Designing a small binder for an Immunity 53 family protein

The site on this Immunity 53 family protein from Terriglobia is a stretch of beta strands and loops where acidic and basic side chains lie among a few hydrophobic ones. A binder has to cover the greasy spots while offering partners to the charges around them. All structures and binding effects here are computed estimates, still to be confirmed by experiment.

Target sequence: MPPIEFLQSWYLAQCDGEWEHALGVTIETLDNPGWMVTIDLAGTPLEDHPMPPVRRELSPNDWLVCGVDHNRFRGQGDGQKLGEIIDIFQKWAAAKPGSRRSPR

Starting binder sequence: WSDEEYERYKQEQAREFERLMKELREKGEIELVELYEFYFERAKLSQMRRFVEELEEILKRLR

Backbone model:
Amino acid sequence: MPPIEFLQSWYLAQCDGEWEHALGVTIETLDNPGWMVTIDLAGTPLEDHPMPPVRRELSPNDWLVCGVDHNRFRGQGDGQKLGEIIDIFQKWAAAKPGSRRSPR
Amino acid sequence: WSDEEYERYKQEQAREFERLMKELREKGEIELVELYEFYFERAKLSQMRRFVEELEEILKRLR
């Protein structure tokens, strides 16, 4: 599944009339050219599920960091990394058995 | 905001961030420190403030 389609489906699966009012998904840009993706995990099947950090810094224009801490996925990367950040989330979320459960 | 006010606020966030990083290192939170140092380096001012607030909340839970 393409990363953006996965993120859309995952987001909708978390919407239960409560989670989406206080929590959610944020995609924004950085002061240096780059992306930051933040995904709240509290109250989802991914709550308290660990992820090994991903860190790659090959050059000022080729870098990526993703991690999970305190029930928050956060990924940052250079301007070409938005899709890969979401792909890392998708692959990590798919490794947990309950990550695809839909509340609908 | 004047340039001086903007730079003063930015320096305040950076000083608070460094204080929080030192406290986290003293508590043995090395991986968290490494992540937030990476995040803060590339952050906009509003994101710097957000990270400081997040770290303050994390430290409250560790005490």
């Amino acid at each position: 599944m393409p990363p953006i389609e996965f993120l859309q489906s995952w987001y909708l699966a978390q919407c239960d009339g409560e989670w989406e009012h206080a929590l959610g998904v944020t995609i924004e840009t950085l002061d240096n050219p780059g992306w930051m993706v933040t995904i709240d995990l509290a109250g989802t099947p991914l709550e308290d599920h660990p992820m090994p950090p991903v860190r790659r810094e090959l050059s000022p224009n080729d870098w990526l960091v993703c991690g999970v801490d305190h029930n928050r996925f956060r990924g940052q990367g250079d301007g070409q990394k938005l899709g890969e950040i979401i792909d890392i989330f998708q692959k990590w979320a798919a490794a947990k058995p309950g990550s695809r459960r839909s509340p609908r | 905001w004047s340039d001086e006010e903007y730079e003063r606020y930015k320096q305040e966030q950076a000083r608070e961030f460094e204080r929080l990083m030192k406290e986290l290192r003293e508590k043995g939170e090395i991986e968290l420190v490494e992540l937030y140092e990476f995040y803060f380096e590339r952050a906009k001012l509003s994101q710097m403030r957000r990270f400081v607030e997040e770290l303050e909340e994390i430290l409250k839970r560790l005490r």

The 63-residue binder meets the site with its second and third helices and the loop between them. Each mutant is built on, and compared with, the best design so far, called the incumbent. All changes are in the binder.

If the binder takes K44->Q/R50->M, it is predicted to bind less strongly. In the incumbent, loop residue K44 hydrogen bonds to target T29 and lies against L30 and D31, while R50 on helix 3 pairs with target E28. The mutant has no reliable placement. Removing two positive charges near acidic groups may be the cause, but their shares cannot be separated.

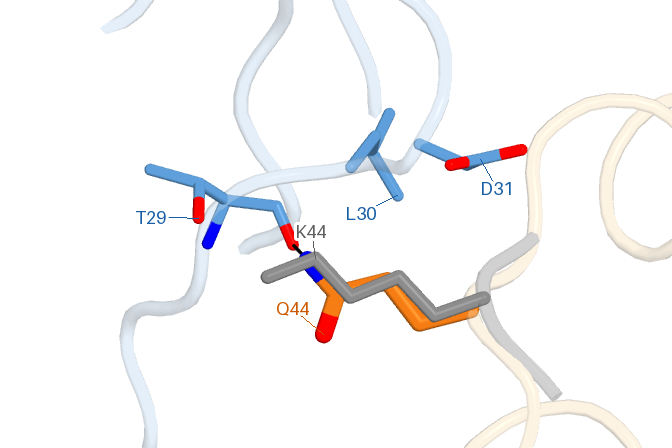
K44->Q beside target T29, L30 and D31, with the old side chain gray, the new one orange and target residues blue. Here and below, any dashes link polar atoms that lie close in one sampled model; only those that persist from model to model count as bonds in the text.

K44->N alone is likely a setback. Asparagine only grazes target T29 and D31, losing the hydrogen bond and the packing. Lysine's reach, and perhaps its charge, seems to matter here.

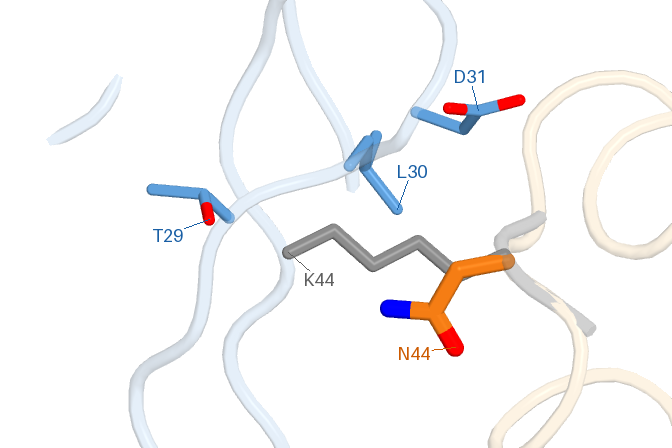
K44->N with target T29, L30 and D31.

For L35->N, the predicted call is enhanced binding. The leucine on helix 2 hardly reaches target R55 and V65, whereas asparagine hydrogen bonds to both R55 and D69 and rests against D69. An amide can donate and accept, which plausibly suits a spot between opposite charges. Binder Y36 and Y39 also gain hydrogen bonds to target R74. This mutant becomes the incumbent.

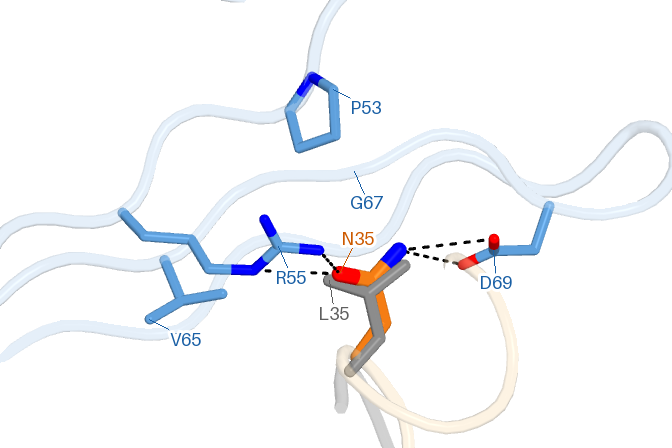
L35->N among target R55, V65 and D69.

The model suggests that Y39->E/R42->H leaves affinity far lower. On helix 2, Y39 covers target R74 and Q76 and bonds to the R74 backbone. R42 makes a salt bridge with target E57, lies on W63 and bonds backbone to backbone with D31. With the tyrosine ring and the arginine both gone, no dependable binding arrangement emerges.

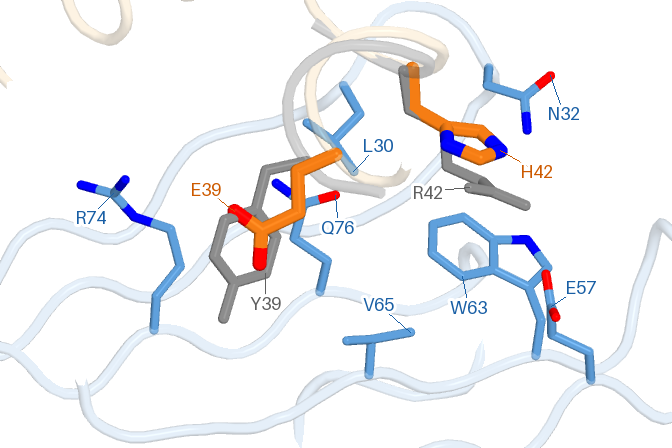
Y39->E/R42->H with target E57, W63, R74 and Q76.

With E31->D/I58->K, the binder is expected to bind less strongly. On helix 2, the shorter aspartate gives up E31's contact with target P53 and just brushes R55. On helix 3, lysine finds no lasting replacement for I58's contact with target H70. Binder R42 picks up target N32, but binder Y36 loses its bond to target R72.

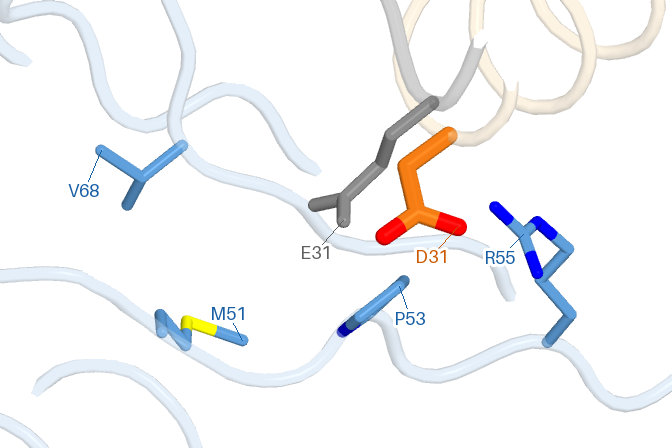
E31->D near target P53 and R55.

L32->F is likely a large setback. This helix 2 position touches target D69 and H70 with either side chain, but the binder shifts, separating its Y36 from target R72 and loosening its N35 against D69. The ring may be too bulky to sit there without disturbing its neighbours.

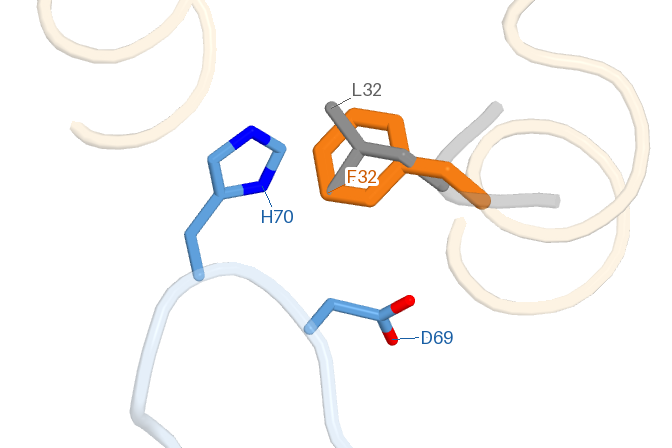
L32->F against target D69 and H70.

The prediction for N35->Y/E54->Q is sharply reduced binding, with no credible placement. Tyrosine replaces the small amide that links target R55 and D69. On helix 3, glutamine removes the charge with which E54 bridges target R72 and R74. Either change could be responsible.

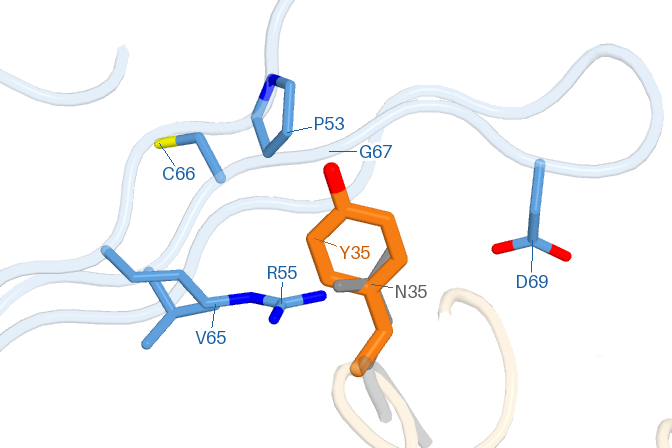
N35->Y near target R55, V65 and D69.

The model puts affinity far lower after F51->L. The helix 3 phenylalanine lies against target M36 and R74, and with leucine the binder has no trustworthy position. Hydrophobicity alone seems insufficient, perhaps because a flat aromatic face suits methionine and arginine particularly well.

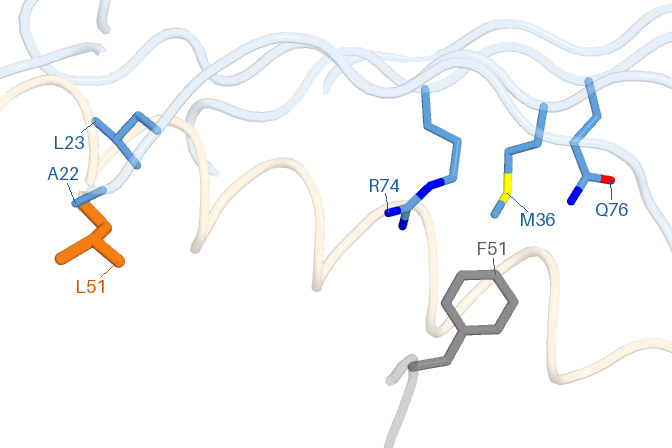
F51->L laid onto the earlier design's pose, near target M36 and R74.

Given Q47->N/E54->Y, the binder is predicted to bind much less strongly and cannot be placed with confidence. Q47 on helix 3 hydrogen bonds to target E28 and the T29 backbone while touching M36. Asparagine may be too short for that, and tyrosine cannot reproduce E54's salt bridges.

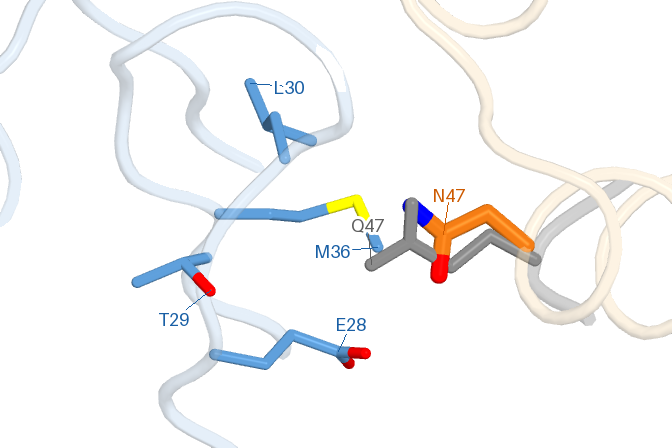
Q47->N laid onto the earlier design's pose, near target E28, T29 and M36.

E29->K/F38->L is likely a wash. The binder's loop residue E29 loses its hydrogen bond to target H70. On helix 2, F38 touches target E57, W63 and V65, while leucine keeps V65 and turns to R55. Both positions appear tolerant, unless the effects cancel. The incumbent stays.

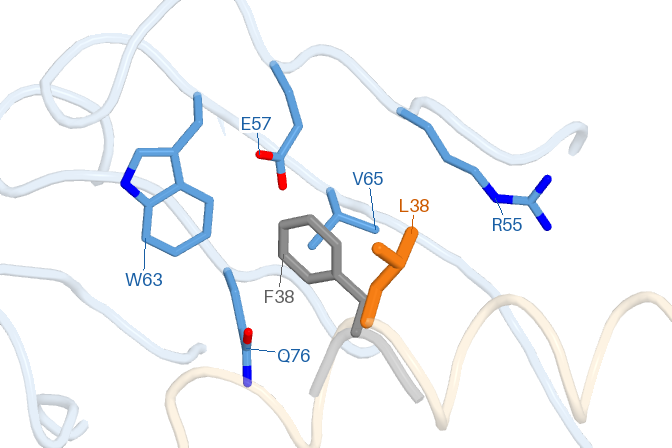
F38->L among target R55, E57, W63 and V65.

For L32->P/R42->E, the predicted call is a severe loss of binding, with no settled placement. Proline replaces the leucine against target D69 and H70 and may distort helix 2. Glutamate puts a negative charge where R42 pairs with target E57, so both changes are suspect.

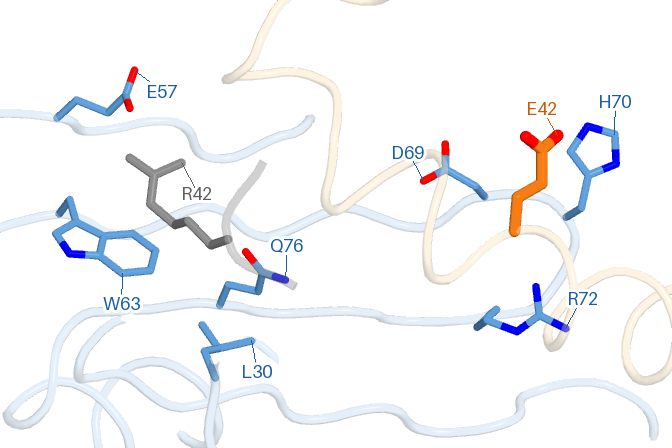
R42->E laid onto the earlier design's pose, near target E57 and W63.

The model suggests that E34->Q/F38->I leaves affinity higher. On helix 2, E34's salt bridge to target R55 becomes a hydrogen bond with packing. Isoleucine keeps target V65 and trades E57 and W63 for R55, while binder N35 stops packing on target D69. A closer fit around R55 may explain the gain, but leucine at 38 makes the same contacts in a mutant with no predicted benefit, and neither change is tested alone. Both are carried into the new incumbent.

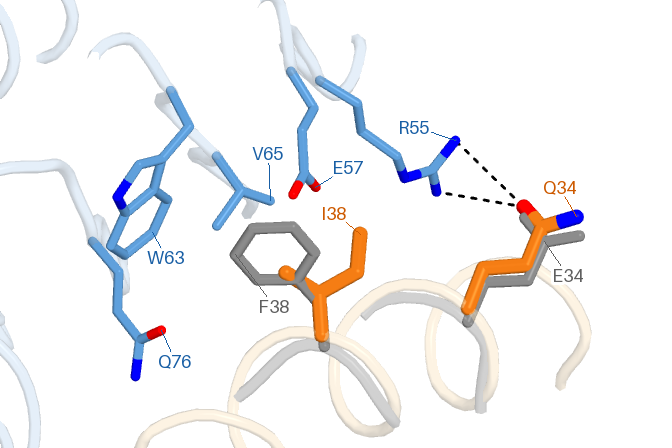
F38->I/E34->Q with target R55, E57, W63 and V65.

With K44->N/E54->T, binding is expected to be far weaker. Asparagine retains only target D31. Threonine touches target H70 and hydrogen bonds to R72, but both salt bridges vanish. Binder E29, N35 and Y36 lose bonds to target H70, D69 and R72 respectively, and new links from binder E31 to target R55 and binder Y36 to target D69 evidently do not compensate.

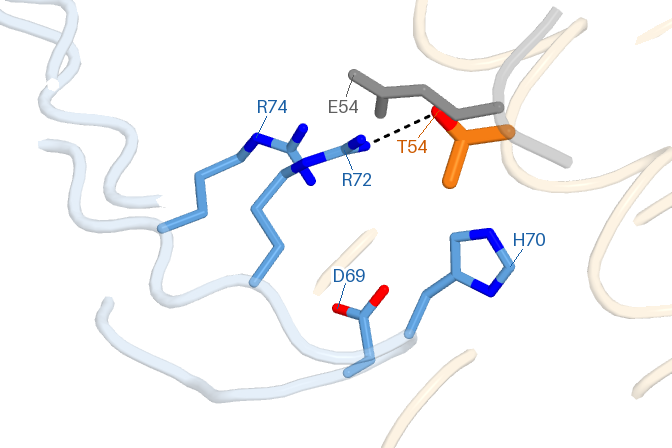
E54->T near target H70, R72 and R74.

L32->A/Y39->M is likely a setback. Alanine still touches target D69, and methionine still covers R74 and Q76. Missing are the tyrosine's contact with target V65 and its hydrogen bonds to G67, R74 and Q76, along with binder Y36's bond to target R74. That loss of polar anchoring may contribute, though the alanine could too.

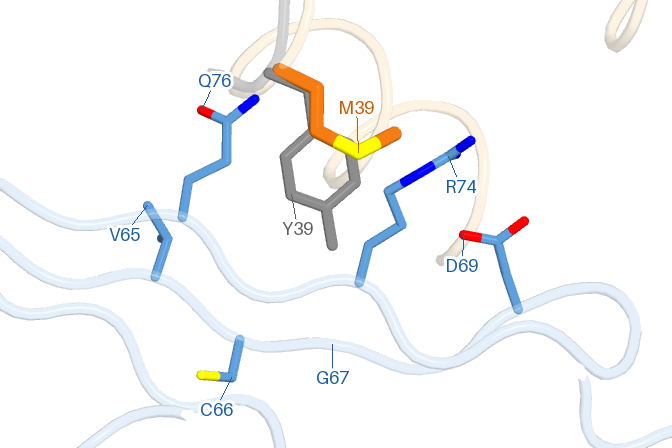
Y39->M among target V65, G67, R74 and Q76.

The prediction for L32->I is reduced binding. Isoleucine scarcely meets target D69 and H70. Binder Y36 moves against D69, and hydrogen bonds from binder E29, Y36 and Y39 to target H70, R72 and G67 disappear. Since the two side chains are the same size, shape is the probable issue.

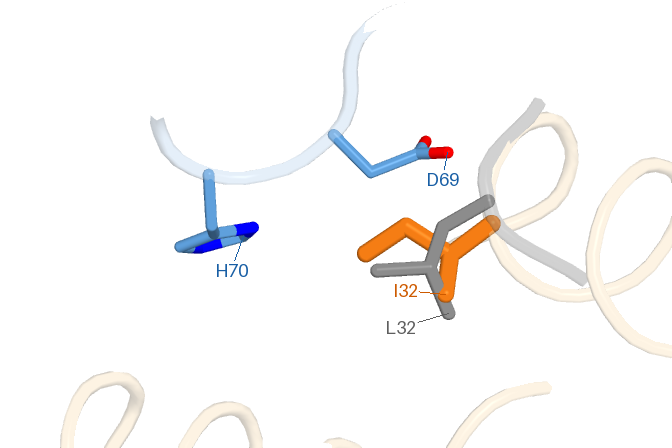
L32->I beside target D69 and H70.

The model suggests that E54->L leaves affinity far lower, without a reliable binding arrangement. Leucine cannot form salt bridges with target R72 and R74. This isolated change, together with the earlier paired ones, points to a need for negative charge here.

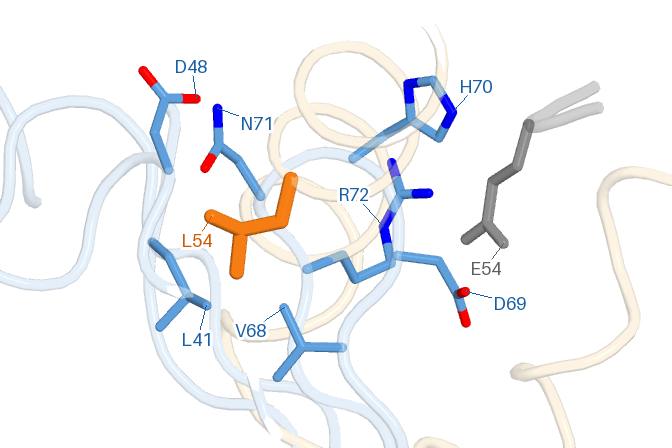
E54->L laid onto the earlier design's pose, near target D69, H70 and R72.

If the binder takes E31->S/K44->E, it is predicted to bind much less strongly. Serine exchanges target P53 for hydrogen bonds to R55. Glutamate loses target T29 and L30 and sits against D31, where like charges probably repel. Binder E29, Y36 and Y39 again lose their bonds to target H70, R72 and G67.

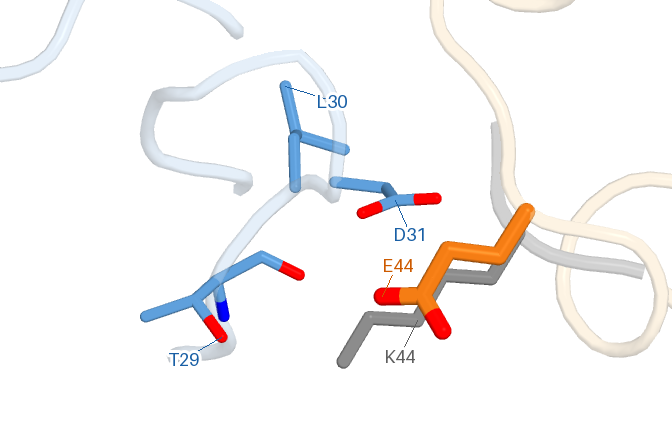
K44->E with target T29, L30 and D31.

The best design overall carries E34->Q/L35->N/F38->I. It is predicted to bind far better than the starting binder, and its interface is modelled with confidence.

Final binder sequence: WSDEEYERYKQEQAREFERLMKELREKGEIELVQNYEIYFERAKLSQMRRFVEELEEILKRLR

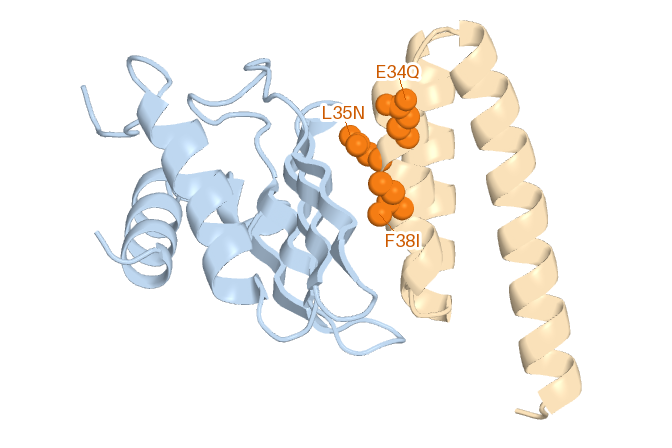
The final complex, with the target pale blue, the binder pale orange and side chains that differ from the start as orange spheres.

The predictions favor a binder that answers this target's arginines. On helix 3, that means an acid at 54 for target R72 and R74 and an aromatic ring at 51 against M36 and R74. On helix 2, it means a small amide at 35 between target R55 and D69, and leucine at 32 beside D69. Glutamine at 34 and isoleucine at 38, around target R55 and V65, are supported as a pair. The loop favors a long, positive lysine at 44 by target T29 and D31.

Binder Y39, R42, Q47 and R50 also look worth keeping, although each is changed only alongside another residue, and the untested Y36 bonds to target R72 and R74. The predictions argue against removing the charge at 54, putting a neutral amide or an acid at 44, shrinking the ring at 51, or placing a bulkier or beta-branched side chain at 32.